The site on this bacterial GP-PDE domain-containing protein poses a mixed chemical problem. Nonpolar side chains lie among charged ones and exposed backbone groups, spread over helices, strands and loops. A binder has to cover the greasy surface while compensating any polar group it takes away from water.

Target sequence: MLPSGRFPVMVVAHRGFSGSAPENTMIAFKKGMEAGSDMIELDVRLSKDGEVAVIHDESLERTTSGKGRVIDLTLDELKKLDAGSKFHSSFSGERIPALREVLQLTYGQILVNIELKKGDYGRWTIFDLADRALREVEKVGMVDRVLFSSFDPSVLERLVKVNARIPVAYLYNKPWNFPREVTEGRPFLTLNCRKTVLTRENISRAHQEGIRIGVYTLNTEEEMERFIDLKVDAIITDYPDRLIKILKKKY

Starting binder, a nanobody (VHH): ELQLVESGGGLVQAGGSLTVSCAASGDTSRIGIMGWSRQAPGKERELVAEINGFGATNYADTVKGRFTISRDNAKNTLYLQMNSLKPEDTAMYYCAAEVLIYGILYISHWGQGTQVTVSG

Co-folded model of the target and the binder:
């Protein structure tokens, strides 16, 4: 049975409701839940002091008042930055969240997709990121409500070795015809693929092997309708409200 | 429809060994986790061991070091090797398979069970 029982396609709010609020902020996640999303998606990186911060880029400039790299500031320093004004002045005062804050906000409310970013972590590694993110999930008691995703298949393999129940999704953005080109013998059951590499044929082949397909990032109603027709299992979008409107009309 | 059939139960002396198995048939392609749970008379069903498609395992503390779970993906068969059996291991042993719904959500399917009785 699907969660909620609403639709055959999961609604995933990309970095929260990032079409209407600054990405990867508490307000974007709150708005994503209020819109009725099944899942929020967020990006994590390590601060200088090894804390798990919620932010997409290695650098600070695109989304915050800060300059330089996330890895060069402590969590306390990161949290002093404005993470809302570059989206719109009405969001002045939004901060870079710690992962623990987002987990506390979402506990008992919504599923959470945590993307473990590739990058330069200084003295840390992506495996340190994964271990620390998992520890935060375990402390809140959300292991059965969190999906870990990454473009790095080795970090996903490490997570499932720690706990057999940890759900993972492999992110993939290169062209492919057959699932074995993507999985390379790894038993991944969930692939999140860029819209440009998915076809009716490769989606059908994935389903024949029991593999579920999420598509990112769909923001127009035309794209959403197209991929619903192609029978993807999840749509990752900046505009969950648009997607929900389409799905309610169809079902 | 996914179906699970357990076999291999029986009577065994304390300190002995036994292997139970579970054959999965039907729509097996979406199975993410397989496992064993047991229910002793008058007790709640409890998790014994589980294994995912990557070979990662979880064991109940009461069986750790004595039981080994394994999975043959080609045959869709789950095994539980039970060593150093104790009378406290006496129970109906149930196979479970958990089918993944996009990324995170599992639906459990259960077999009918196979009885293991440890005497002496």
């Amino acid at each position: 049975m699907l969660p909620s029982g609403r639709f055959p396609v999961m609604v995933v709010a990309h970095r929260g409701f990032s079409g209407s609020a600054p990405e990867n902020t508490m307000i974007a996640f709150k708005k994503g839940m209020e819109a009725g999303s099944d899942m929020i998606e967020l990006d994590v990186r390590l601060s200088k002091d090894g804390e798990v911060a919620v932010i997409h880029d290695e650098s600070l400039e695109r989304t915050t008042s800060g300059k330089g790299r996330v890895i060069d500031l402590t969590l306390d320093e990161l949290k002093k930055l404005d993470a809302g004004s570059k989206f719109h002045s009405s969001f002045s005062g939004e901060r870079i969240p710690a992962l623990r804050e987002v987990l506390q906000l979402t506990y008992g409310q919504i599923l959470v997709n945590i993307e473990l970013k590739k990058g330069d972590y200084g003295r840390w590694t992506i495996f340190d990121l994964a271990d620390r993110a998992l520890r935060e999930v375990e402390k809140v008691g959300m292991v059965d409500r969190v999906l870990f995703s990454s473009f790095d298949p080795s970090v996903l393999e490490r997570l499932v070795k720690v706990n057999a129940r940890i759900p993972v999704a492999y992110l993939y953005n290169k062209p492919w015809n057959f699932p074995r080109e993507v999985t390379e013998g790894r038993p991944f059951l969930t692939l999140n693929c860029r819209k440009t590499v998915l076809t009716r044929e490769n989606i059908s082949r994935a389903h024949q092997e029991g593999i579920r397909i999420g598509v990112y990032t769909l923001n127009t109603e035309e794209e959403m309708e197209r991929f619903i027709d192609l029978k993807v299992d999840a749509i990752i979008t900046d505009y969950p409200d648009r997607l929900i409107k389409i799905l309610k009309k169809k079902y | 429809e996914l179906q699970l059939v357990e076999s291999g139960g029986g009577l065994v002396q304390a300190g002995g060994s036994l292997t139970v198995s579970c054959a999965a048939s039907g729509d097996t392609s979406r199975i993410g986790i397989m496992g064993w749970s047991r229910q002793a008379p008058g007790k709640e069903r409890e998790l014994v061991a589980e294994i995912n498609g990557f070979g990662a395992t979880n064991y109940a503390d009461t069986v750790k070091g004595r039981f080994t779970i394994s999975r043959d993906n080609a045959k869709n068969t789950l095994y539980l090797q039970m060593n150093s059996l104790k009378p406290e291991d006496t129970a109906m042993y149930y196979c479970a398979a958990e089918v993944l719904i996009y990324g995170i959500l599992y639906i459990s399917h259960w077999g009918q069970g196979t009885q293991v009785t440890v005497s002496g």

All structures here are predicted, and the binding outcomes are computed from their interfaces rather than measured. Numbering runs sequentially along each chain and follows no antibody scheme. Each round makes one replacement in the parent, the best binder so far.

## Round 1: Ser29→Asp

Ser29, in CDR1, only grazes target Leu189, Gln208, Glu209 and Gly210. For the Ser29→Asp variant, we'd expect weaker binding than the parent's, so serine stays.

The variant has no reliable predicted pose. A carboxylate near target Glu209 may be repelled, though there are no contacts to confirm this.

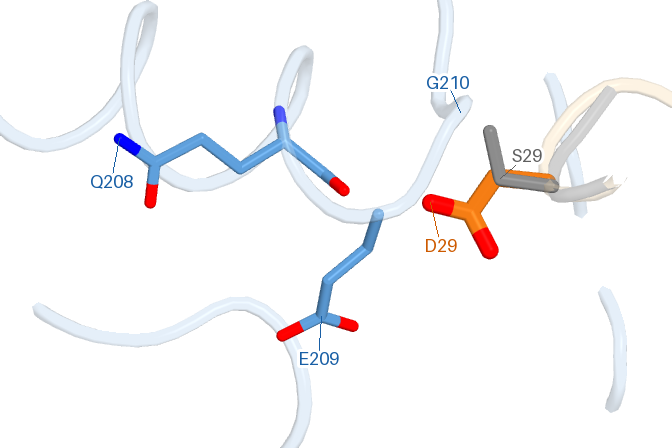
Ser29→Asp beside target Gln208, Glu209 and Gly210, with the old side chain gray, the new one orange and target residues blue. The close-ups each come from a single predicted structure, whose polar contacts are dashed; the text counts only contacts that most of the models share.

## Round 2: Phe54→Leu

Phe54, in CDR2, rests against target Glu157, Val160, Pro187 and Phe188. In this model, Phe54→Leu appears to leave the nanobody worse at binding, and the parent stands.

Where the variant sits is uncertain. Leucine is still nonpolar, so the loss suggests that the size or flat shape of the ring matters too.

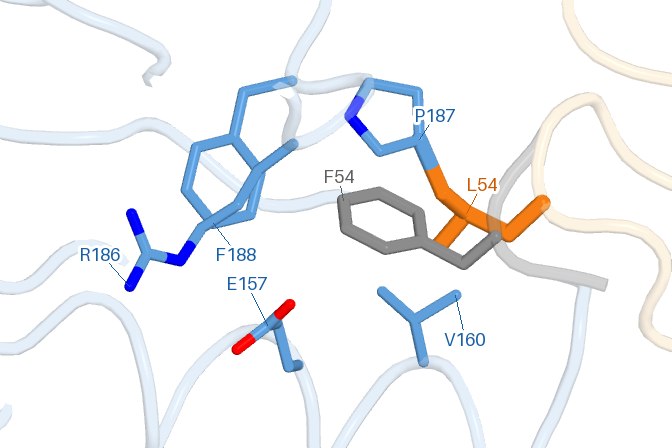
Phe54→Leu with target Glu157, Val160, Pro187 and Phe188.

## Round 3: Glu50→Arg

Here Glu50→Arg is examined, at a CDR2 position that forms a salt bridge with target Arg165. Predicted binding is diminished, and glutamate is retained.

No dependable complex emerges. Reversing the charge presumably turns an attraction to target Arg165 into a repulsion.

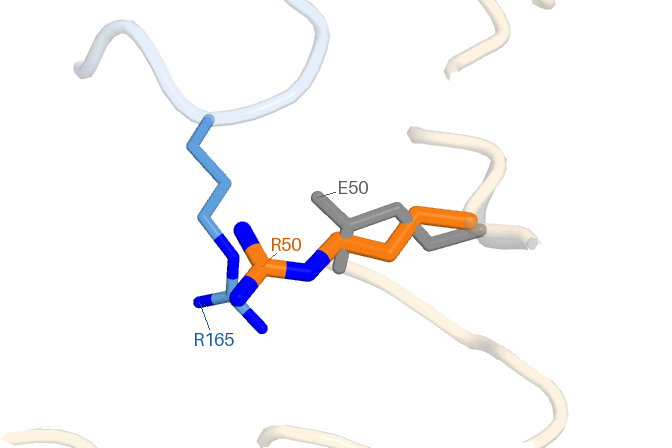
Glu50→Arg laid onto the parent's pose, beside target Arg165.

## Round 4: Tyr106→Pro

Tyr106, in CDR3, makes no consistent contact with the target in this parent. My read on Tyr106→Pro is a probable loss in predicted affinity, so it is dropped.

The variant cannot be placed with confidence, and the parent's contacts don't explain the loss. Proline restricts the backbone and lacks an amide hydrogen, which could distort CDR3.

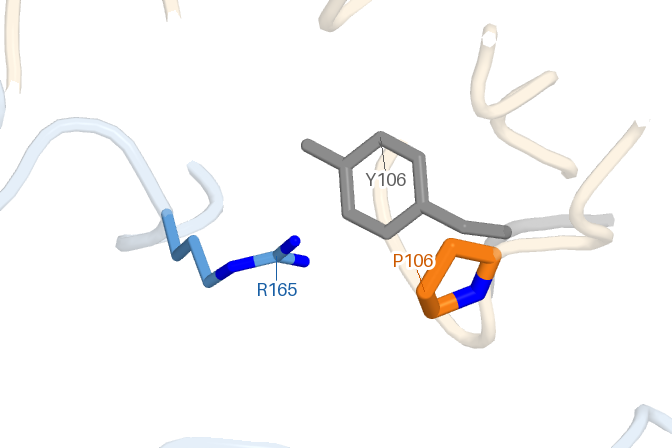
Tyr106→Pro with target Arg165.

## Round 5: Ala56→Gly

Ala56, in CDR2, lies against target Lys161 and Ala164. For the Ala56→Gly variant, we'd expect stronger binding, and it becomes the parent.

Gly56 only brushes target Val160, Lys161 and Ala164, so added contact doesn't account for the gain. Losing the methyl group may let the loop settle more comfortably against the target.

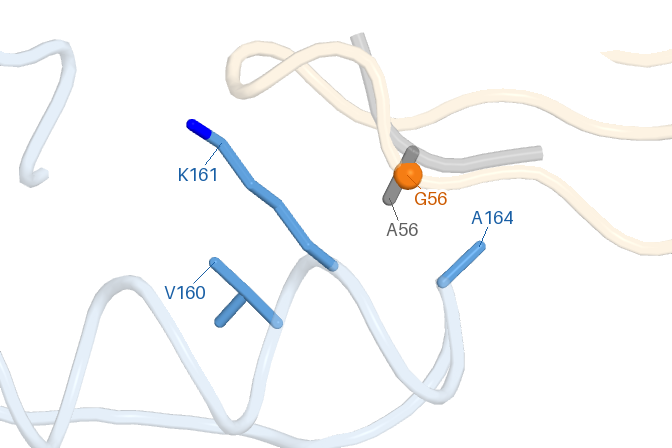
Ala56→Gly near target Val160, Lys161 and Ala164.

## Round 6: Gly32→Arg

Gly32, in CDR1, makes only a glancing contact with target Leu189. In this model, Gly32→Arg appears to make the nanobody far better at binding, and it is carried forward with Gly56.

Arg32 hydrogen-bonds to the backbone of target Arg165, despite the two positive charges being close. Elsewhere, binder Leu100 gains contact with target Arg212, while binder Tyr102 gains target Asp233 and loses target Met39. The hydrogen bond and the adjusted CDR3 packing plausibly outweigh the repulsion.

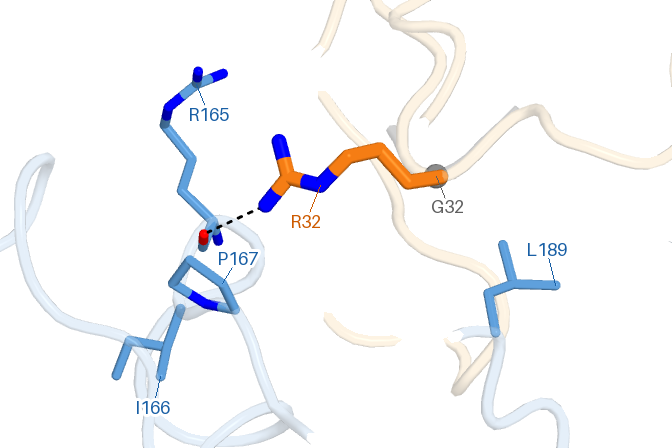
Gly32→Arg with target Arg165, Ile166, Pro167 and Leu189.

## Round 7: Glu50→Asp

This round examines Glu50→Asp, where the parent's glutamate both leans on target Arg165 and pairs with its charge. Computed binding is diminished, so Glu50 stays.

Asp50 keeps the salt bridge but loses the packing. Aspartate is one methylene shorter, which suggests that reach matters here as well as charge.

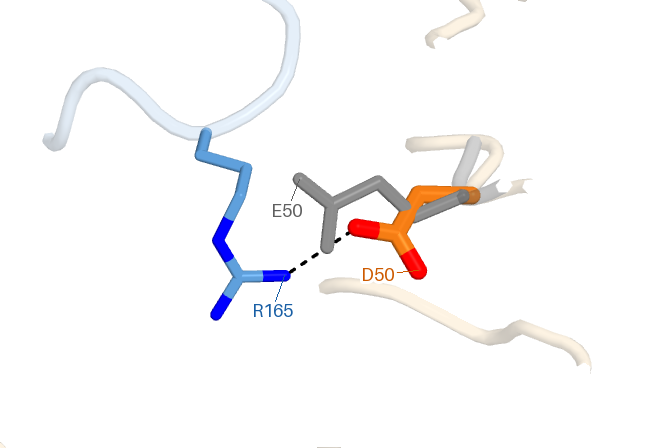
Glu50→Asp beside target Arg165.

## Round 8: Ile104→Phe

Ile104, in CDR3, nestles among target Leu111, Arg145, Val146 and Pro167. I read Ile104→Phe as probably a large loss in modelled affinity, and the parent is unchanged.

The prediction settles on no trustworthy pose. The rigid ring is likely too bulky for the space that isoleucine occupies.

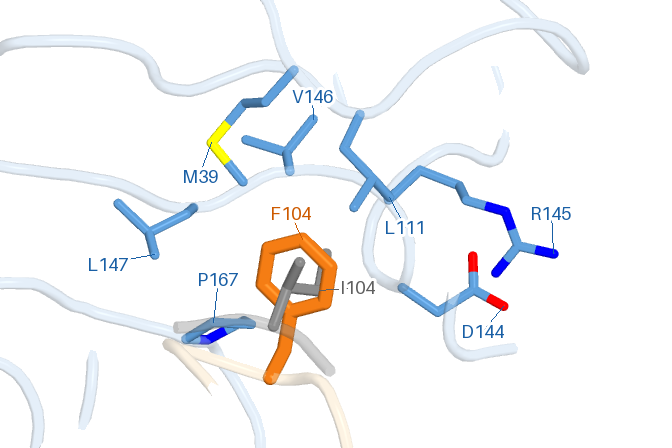
Ile104→Phe among target Leu111, Arg145, Val146, Leu147 and Pro167.

## Round 9: Arg30→Glu

Arg30, in CDR1, lies against target Gly210 and Arg212, close to the latter's positive charge. For the Arg30→Glu variant, we'd expect far weaker binding than the parent's, so arginine stays.

There is no reliable pose to inspect, and simple charge pairing would suggest the opposite result. Arginine's long side chain may supply packing that glutamate cannot, or the acid may be repelled by target Glu209.

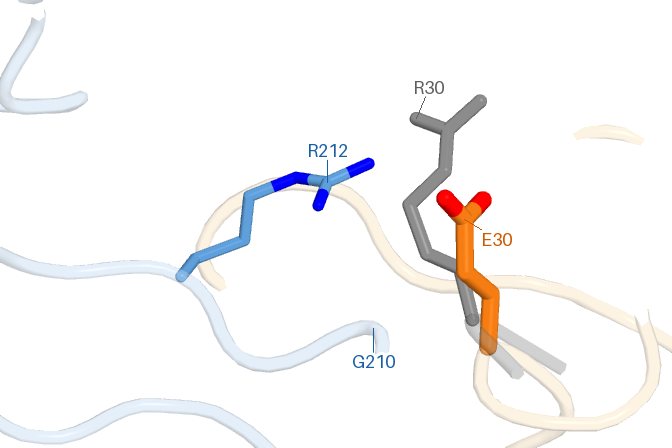
Arg30→Glu with target Gly210 and Arg212.

## Round 10: Ile104→Val

The parent's Ile104 contacts target Leu111, Arg145, Val146 and Pro167. In this model, Ile104→Val appears to leave binding no better or worse, and isoleucine is kept.

Val104 touches target Leu111, Val146 and Pro167, and trades target Arg145 for Leu147. Taken with the phenylalanine result, this suggests a pocket suited to compact, branched aliphatic side chains.

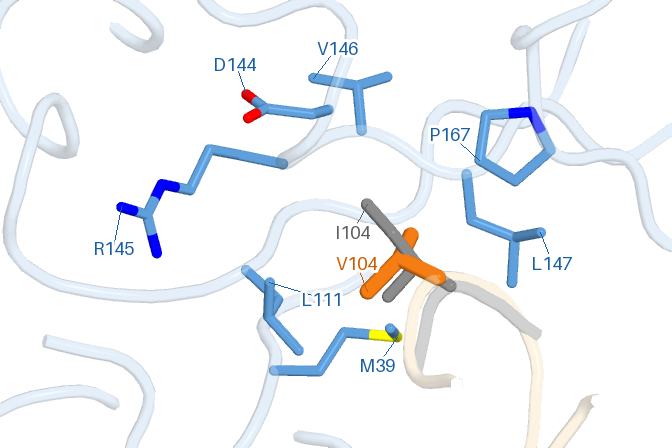
Ile104→Val among target Leu111, Arg145, Val146, Leu147 and Pro167.

## Round 11: Phe54→Glu

Here Phe54→Glu replaces the ring that meets target Glu157, Val160, Pro187 and Phe188. Predicted binding is sharply diminished, and the replacement is discarded.

The variant finds no convincing placement. Glutamate probably gives up the ring's packing while bringing a negative charge to a largely nonpolar patch beside target Glu157.

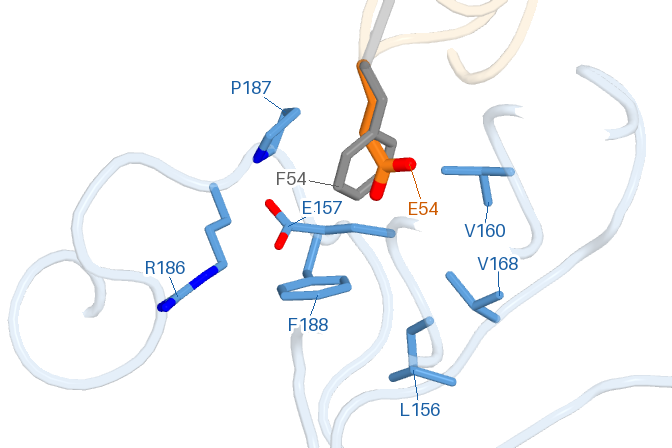
Phe54→Glu overlaid on the parent's pose, with target Glu157, Val160, Pro187 and Phe188.

## Round 12: Ile33→Leu

Ile33, in CDR1, sits against target Arg165. My read on Ile33→Leu is a probable gain in predicted affinity, and it joins Arg32 and Gly56 in the parent.

Leu33 keeps that contact and also reaches target Ala164, against which binder Asn58 now rests too. Moving the branch point one carbon outward seems to fit this target loop better.

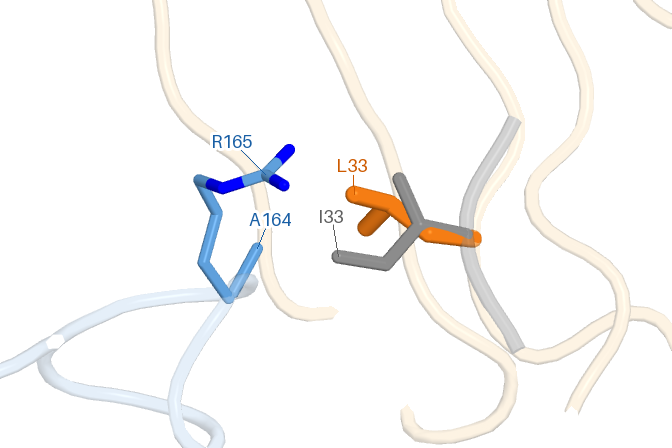
Ile33→Leu beside target Ala164 and Arg165.

## Round 13: Glu98→Gly

Glu98, in CDR3, forms its own salt bridge with target Arg165. For the Glu98→Gly variant, we'd expect much weaker binding, so the parent stands.

The modelled complex is too uncertain to yield contacts. Losing the salt bridge is the likeliest cause, although glycine could also loosen the base of CDR3.

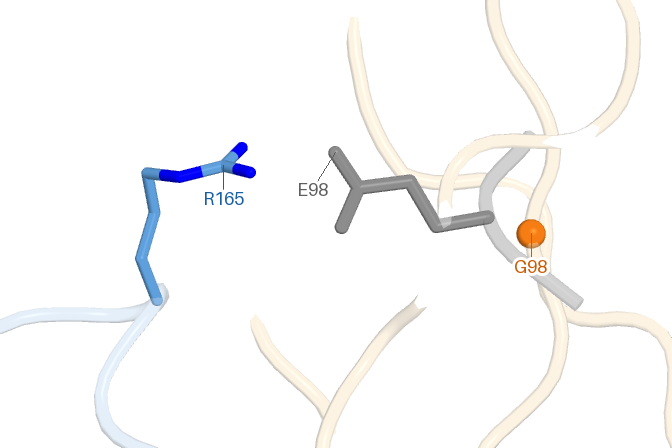
Glu98→Gly laid onto the parent's pose, with target Arg165.

## Round 14: Phe54→Lys

Phe54 still covers target Glu157, Val160, Pro187 and Phe188, and in this parent its backbone hydrogen-bonds to target Lys161. In this model, Phe54→Lys appears to leave the nanobody far worse at binding, and phenylalanine stays.

No well-defined pose results. Lysine could in principle pair with target Glu157, but both charges fare badly here and leucine also falls short, which points to a need for the ring's broad nonpolar face.

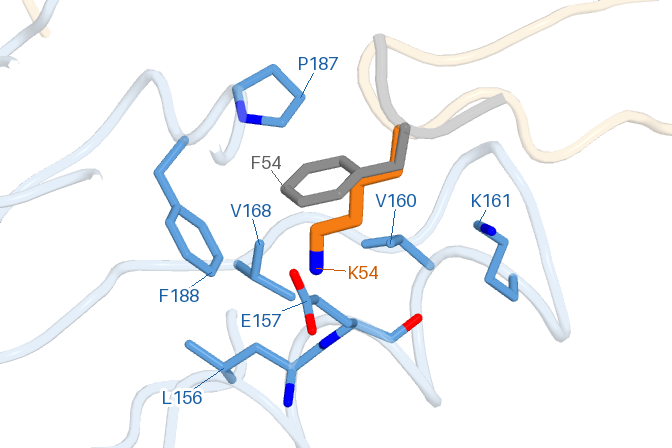
Phe54→Lys overlaid on the parent's pose, with target Glu157, Val160, Lys161, Pro187 and Phe188.

## The best design and what the target wants

The best design carries Gly32→Arg + Ile33→Leu + Ala56→Gly. Its interface is modelled with confidence, and it is predicted to bind far better than the start.

Final sequence: ELQLVESGGGLVQAGGSLTVSCAASGDTSRIRLMGWSRQAPGKERELVAEINGFGGTNYADTVKGRFTISRDNAKNTLYLQMNSLKPEDTAMYYCAAEVLIYGILYISHWGQGTQVTVSG

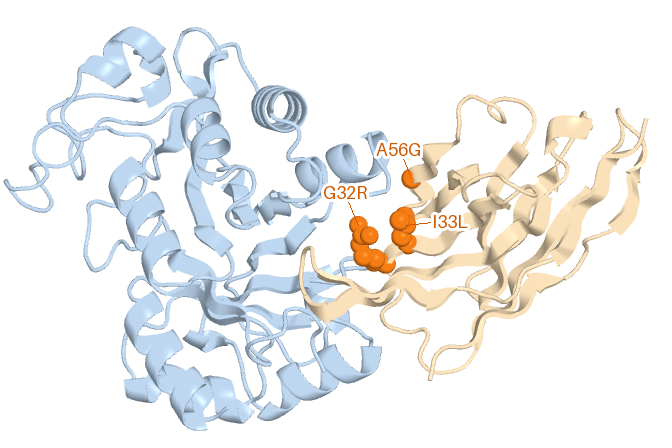
The whole final complex, with the target pale blue, the binder pale orange and the side chains that differ from the start as orange spheres.

The predictions favor a binder that surrounds target Arg165. Binder Glu50 and Glu98 pair with its charge, Leu33 lies against it, and Arg32 hydrogen-bonds to its backbone. Binder Tyr106 also hydrogen-bonds to it in the final model, while binder Asn52 and Asn58 engage the backbone of neighboring target Ala164.

Around this polar center, they favor an aromatic ring at binder position 54, isoleucine or valine at 104, glycine over alanine at 56, and arginine over glutamate at 30. Binder Leu100, Tyr102, Gly103 and Leu105 add contacts with the target's strands, though no replacement tests them.

The predictions disfavor shortening or reversing the acid at binder position 50, removing it at 98, and introducing one at 29 or 30. They also count against leucine or a charge at 54, phenylalanine at 104 and proline at 106. Nearby charge alone is a poor guide, since the favored design places both Arg30 and Arg32 close to target arginines.